# Substitutions in a minibinder against cyclic pyranopterin monophosphate synthase

The target is bacterial cyclic pyranopterin monophosphate synthase.

Target sequence: MADRNILTHLDEHGAARMVDVSAKESTHRQARASGAVIMDPATLDMIISGAASKGDVLATARLAGIMAAKRTGELIPLCHPLGLDAVVVELVPQPPDRILIIATTTTVGRTGVEMEALTAVSVAALTIYDMCKAVDRGMVISEIVLEEKSGGRSGHYRRDAENSS

Starting binder sequence: SDELTEGERERRFQSGVERATALVVNARRRLPSLTEDDMAQVVAEFAENHIAARGDRPRIRAMFDETMEEIREALA

Predicted complex (target, then binder):
Amino acid sequence: MADRNILTHLDEHGAARMVDVSAKESTHRQARASGAVIMDPATLDMIISGAASKGDVLATARLAGIMAAKRTGELIPLCHPLGLDAVVVELVPQPPDRILIIATTTTVGRTGVEMEALTAVSVAALTIYDMCKAVDRGMVISEIVLEEKSGGRSGHYRRDAENSS
Amino acid sequence: SDELTEGERERRFQSGVERATALVVNARRRLPSLTEDDMAQVVAEFAENHIAARGDRPRIRAMFDETMEEIREALA
């Protein structure tokens, strides 16, 4: 078991630490994350039709996701603060009963941007829940996952979703 | 018949773009690192996915830019 490093945010004594990136090269880095909000079909219909009483649910959730990605270093204690070159948050209604959320983040920098993508998805999902909870408290935020990341010394990661059928 | 007329569709489109624009303008006051490109992205994606205004991104951007110019002039 020599030389195994199981966790990257812990030192050899188990205490939390930020990953040191001071020696890393500045490169193009991209990440994509996904998640879903599962709801009653009537709730989805109300969101799609624009009849929700708190205004435009999807626009608000998209904005919240973009804002959250930009604030990830404030929210996740061991993430480096960074500037994002691009944040794209897509919200895709999937009848009968869900909204798919996909976030893609891009930077030129020394650290990966997967936490920014995951945070964007998470906060977009929470925003849908908050805006619709008066009519559907049973909504489920489901399967927030990293789908893909590229750039940096870790190389390319892609979730092996082709075998999930 | 409950079909929307072309005038009713146009009013819904304009109202939706205006609401999304107001949302992003208010958000930028809370997070100054939001760029006008970030804001325009939110407005455009709303229109394409929510109010069925596919293919109107240039018009939506022009409406957003006009609103931002009016705001800048009012603050001058």

All structures and binding effects here are computed, and only experiments could confirm them.

## L23→A

If built, would a binder carrying L23→A hold the target better than the starting design? Probably not; it is predicted to fall short.

Alanine removes most of a hydrophobic side chain from the binder's first helix. Neither design can be placed reliably on the target, so the decline cannot be traced to a lost contact.

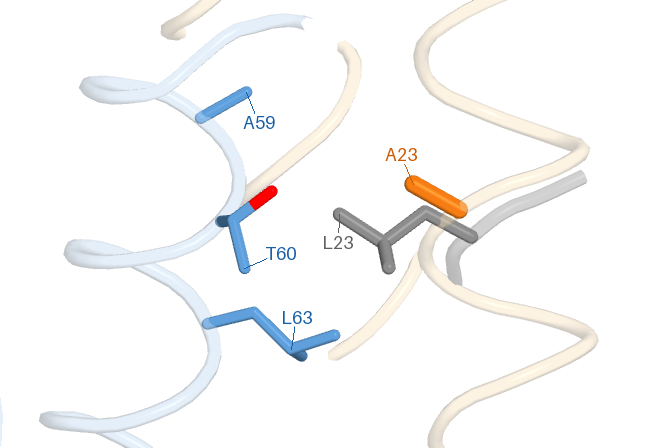
Binder substitution L23→A, with the old side chain in gray, the new one in orange, and target A59, T60 and L63 in blue. Throughout, dashed lines are the polar contacts of just the one model drawn; some don't hold up in repeat predictions, and the text doesn't count them.

## L23→W/V42→A

Does L23→W/V42→A leave the target bound more firmly than the starting design does? No, less firmly, according to the prediction.

The binder's first helix gains a bulky aromatic ring while its second loses a branched side chain. The binding arrangement stays uncertain, and either substitution could be responsible.

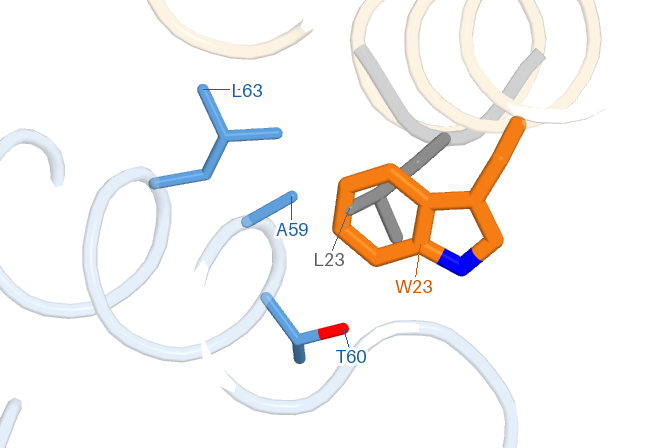
Binder substitution L23→W with target A59, T60 and L63.

## Q41→D

Does Q41→D weaken the binder's hold on the target? Yes, the modelled hold is reduced.

A neutral amide in the binder's second helix becomes a shorter, negatively charged group. Charge or reach might matter, but there are no dependable contacts to compare.

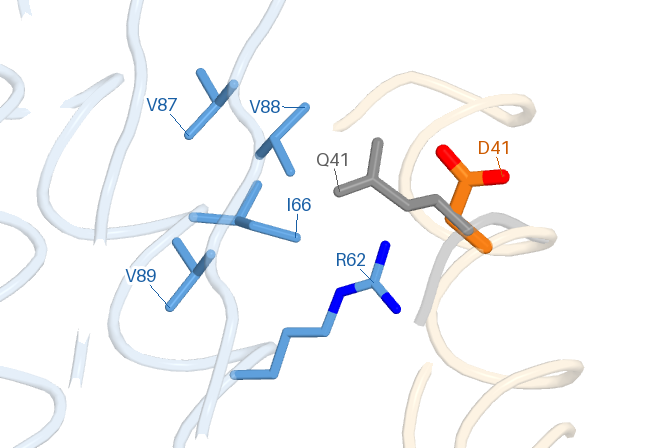
Binder substitution Q41→D with target R62, I66, V87, V88 and V89.

## V24→W

Does V24→W reduce affinity for the target? No, computed affinity seems steady.

Tryptophan adds considerable hydrophobic surface to the binder's first helix, yet the candidate still finds no well-defined position on the target. The substitution is not kept.

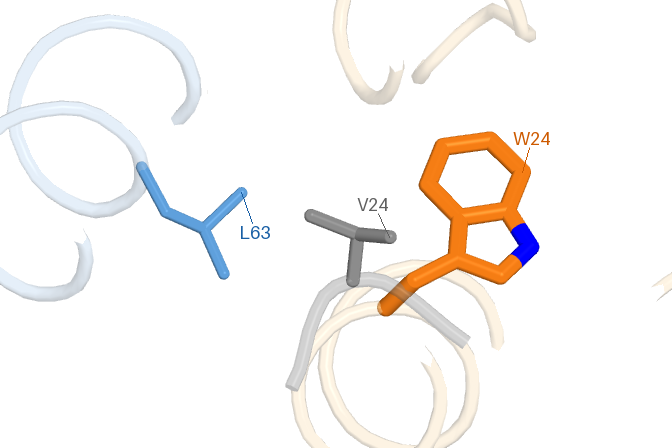
Binder substitution V24→W with target L63.

## L23→M/D38→S

Does L23→M/D38→S help, hurt or make no difference? It hurts predicted binding.

Methionine keeps the binder's first-helix site hydrophobic but is more flexible, while serine removes a negative charge from the second helix. Their effects cannot be separated, and neither design yields a trustworthy interface to inspect.

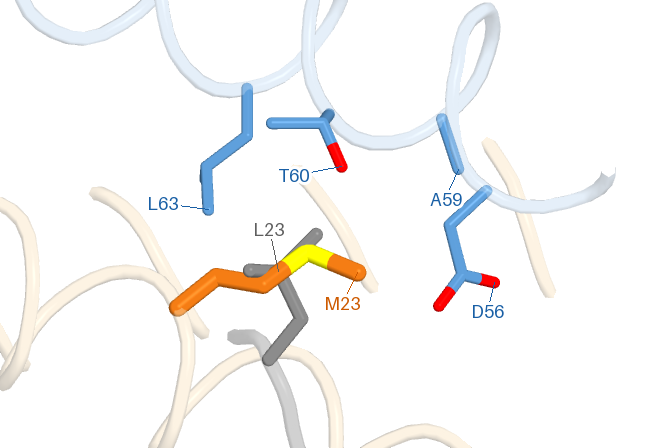
Binder substitution L23→M with target D56, A59, T60 and L63.

## L23→I/E45→D

Should L23→I/E45→D be expected to boost binding? No, expect about the same.

Both substitutions are conservative: isoleucine preserves hydrophobic bulk in the binder's first helix, and aspartate preserves negative charge in its second. That may be why they are tolerated, though how the binder docks remains unclear. Neither is carried forward.

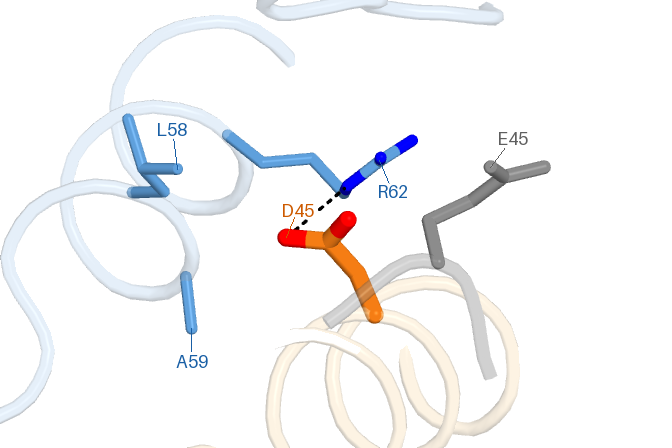
Binder substitution E45→D with target L58, A59 and R62.

## L34→Y

Would a candidate with L34→Y beat the best design so far at binding the target? Probably not; it is computed to do worse.

In the loop between the binder's first two helices, leucine gives way to a larger aromatic side chain with a polar tip. The modelled complexes are too uncertain to explain the result.

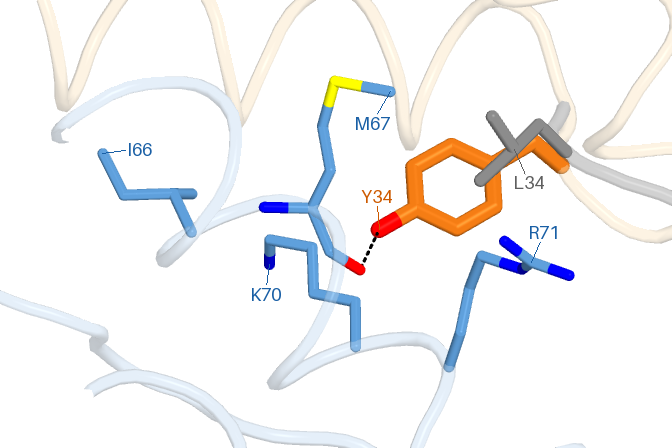
Binder substitution L34→Y, with the designs superimposed, alongside target I66, M67, K70 and R71.

## R30→W/D38→E

Is the target held more firmly after R30→W/D38→E? No, the predicted hold is looser.

The binder trades a positive charge for an aromatic ring in its first helix and lengthens an acidic side chain in its second. With both changed together and no settled interface, the cause stays open.

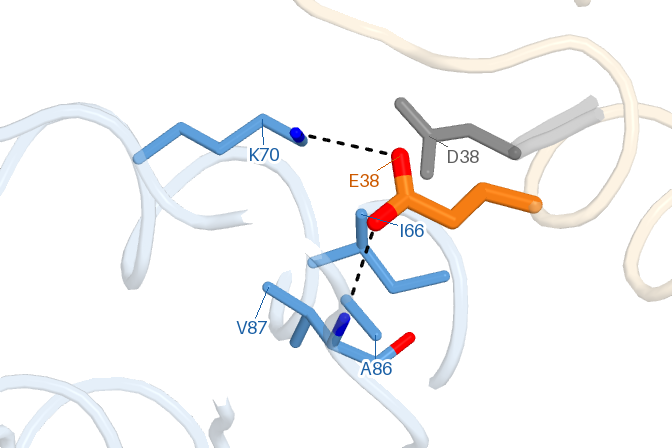
Binder substitution D38→E with target I66, K70, A86 and V87.

## Q41→T

Does Q41→T loosen the binder's grip? No, the modelled grip is essentially unaffected.

Threonine, like aspartate, is shorter than glutamine, but it is neutral. This suggests that charge was the trouble with Q41→D, although no reliable contacts confirm it. The starting sequence remains the best design so far.

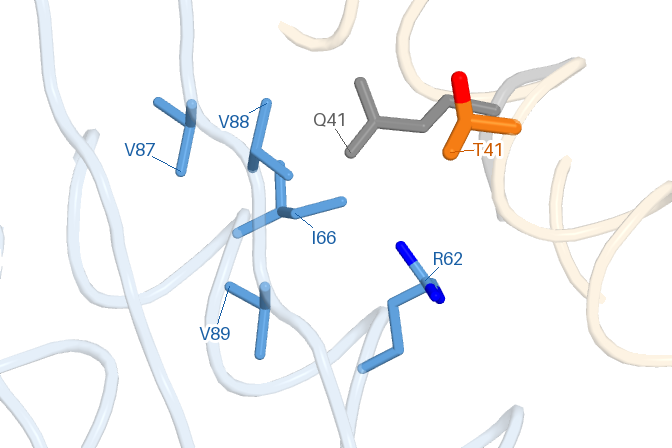
Binder substitution Q41→T with target R62, I66, V87, V88 and V89.

## I60→V

Does I60→V lower the binder's affinity? No, predicted affinity seems to rise greatly.

The side chain in the binder's third helix loses just one carbon, and the binder now takes up a well-defined position on the target. Its V60 makes no consistent target contact, so direct interactions do not explain the gain. Possibly the smaller residue changes how the helices fit together. This candidate becomes the best design so far, and I60→V is carried forward.

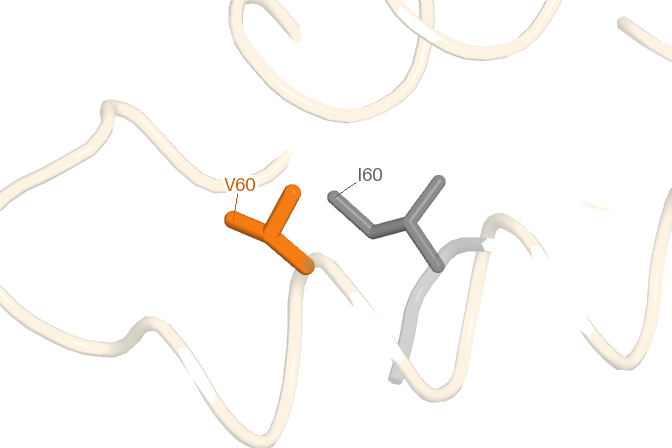
Binder substitution I60→V, with the designs superimposed and no target residue near enough to draw.

## Q41→E

Is Q41→E helpful, harmful or neutral? It is predicted to be very harmful.

In the best design so far, binder Q41 rests against target R62 and V88, and hydrogen-bonds to R62 and the backbone of V87 and V89. With glutamate, the binder no longer docks convincingly.

Glutamine can both donate and accept hydrogen bonds, whereas charged glutamate only accepts them. Since aspartate also does worse and threonine is tolerated, an acid seems ill suited beside this target strand, despite the nearby arginine. The binder keeps Q41.

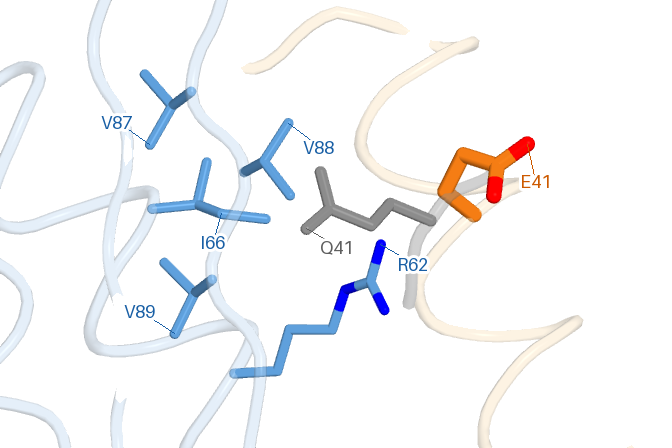
Binder substitution Q41→E with target R62, I66, V87, V88 and V89.

## E69→R

Is E69→R likely to strengthen binding? No, little change is expected.

This reverses a charge on the binder's third helix, but neither side chain engages the target consistently, which probably explains the indifference. The substitution is set aside.

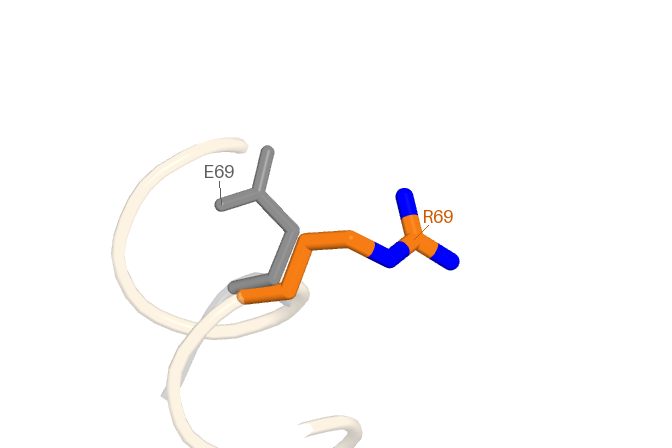
Binder substitution E69→R, with no target residue close enough to show.

## D38→F/V42→I

Assuming D38→F/V42→I were built, would it outperform the best design so far? Probably not; its predicted binding falls far short.

Beforehand, both residues face the target from the binder's second helix. D38 forms a salt bridge with target K70 and lies against I66, while V42 nestles among target A59, R62 and L63. Afterwards, the binder's placement becomes uncertain.

Phenylalanine cannot form the salt bridge, and isoleucine may crowd a snug site. Either or both could cause the decline, and neither is kept.

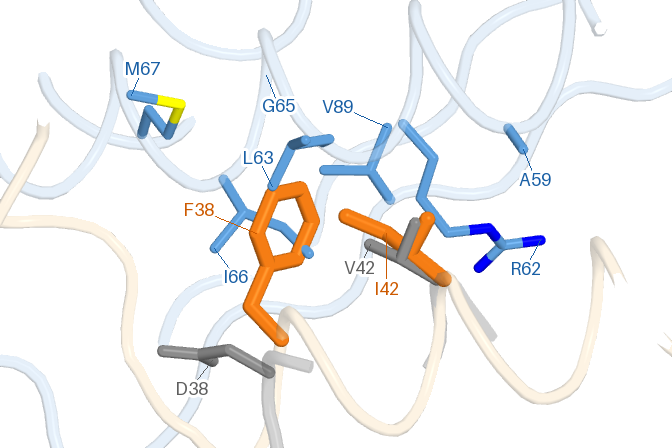
Binder substitutions D38→F/V42→I, with the designs superimposed, alongside target residues including A59, R62, L63 and I66.

## T5→D

Does T5→D leave the target more tightly bound than the best design so far does? No, about as tightly, by the computed estimate.

The new negative charge sits in a loop near the binder's N-terminus, where neither residue keeps up any contact with the target. There is apparently little to gain or lose, and T5 stays.

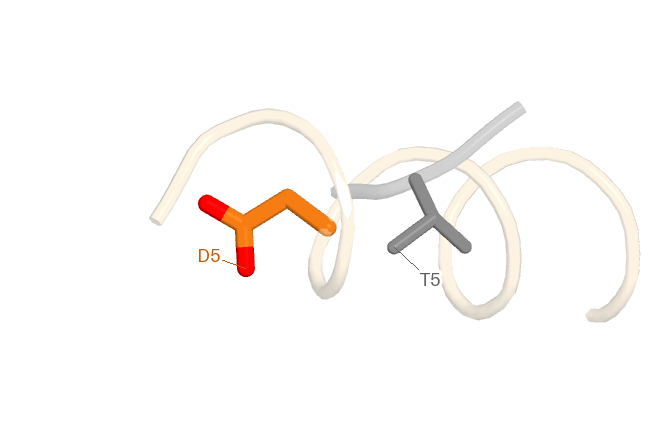
Binder substitution T5→D, with no target residue within drawing range.

## E45→G/N49→Q

Does E45→G/N49→Q reduce how well the binder holds on? No, the predicted hold becomes firmer.

Both sites lie in the binder's second helix. E45 leans on target L58, A59 and R62 and forms a salt bridge with R62, which glycine only grazes. Binder N49 touches and hydrogen-bonds to target D56, whereas the longer glutamine hydrogen-bonds to the backbone of target I47 and I48 and rests against L58.

Elsewhere, binder R19 gains a salt bridge with target D56, and binder L23 gains contact with target A59. Binder Q41 loses its hydrogen bond to target R62, and binder V42 no longer meets target A59.

Glutamine's reach and the room left by glycine may allow a better overall fit, but neither substitution is tested alone, so neither gets the credit. Both are kept.

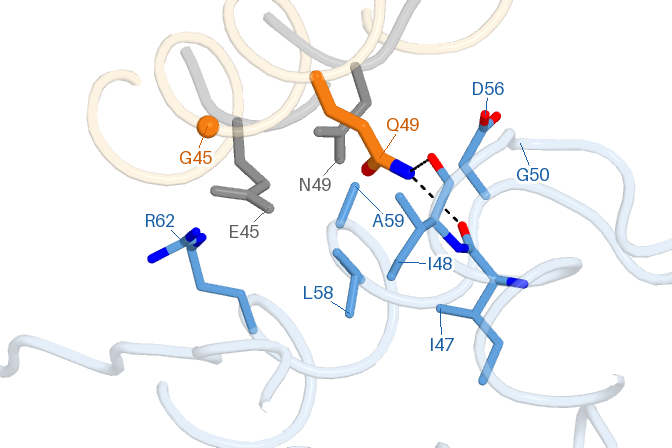
Binder substitutions E45→G/N49→Q with target residues including I47, I48, D56, L58 and R62.

## What the target wants from a binder

The best design overall carries E45→G/N49→Q/I60→V and is predicted to bind far better than the start.

Final binder sequence: SDELTEGERERRFQSGVERATALVVNARRRLPSLTEDDMAQVVAGFAEQHIAARGDRPRVRAMFDETMEEIREALA

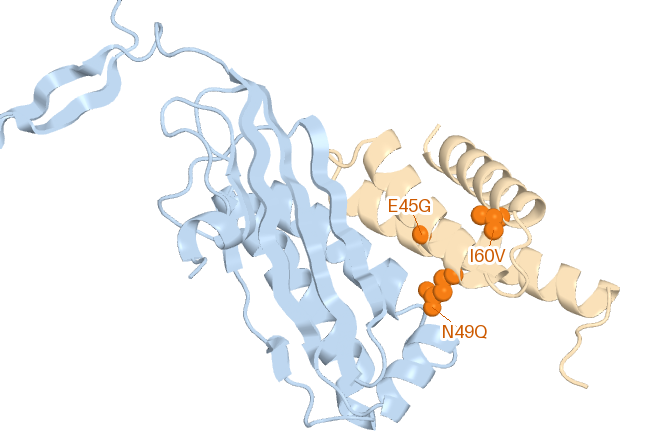
The whole final complex, with the target in pale blue, the binder in pale orange, and side chains that differ from the start as orange spheres.

The predictions favor a hydrophobic binder face over the target helix bearing A59, L63 and M67. Binder L23, A27, L31, L34, V42 and F46 supply it, mostly with small or medium aliphatic side chains.

Polar contacts surround this patch. Positive binder R19 pairs with target D56, and negative binder D38 with target K70. Neutral amides at binder Q41 and Q49 hydrogen-bond to the target's backbone, with Q49 favored in combination with G45. Away from the interface, valine is strongly preferred to isoleucine at binder position 60.

The predictions argue most clearly against acids at binder position 41, and also against alanine at 23 and tyrosine at 34. Removing the charge at 38 while enlarging 42 is strongly disfavored as well, though that evidence applies only to the pair D38→F/V42→I.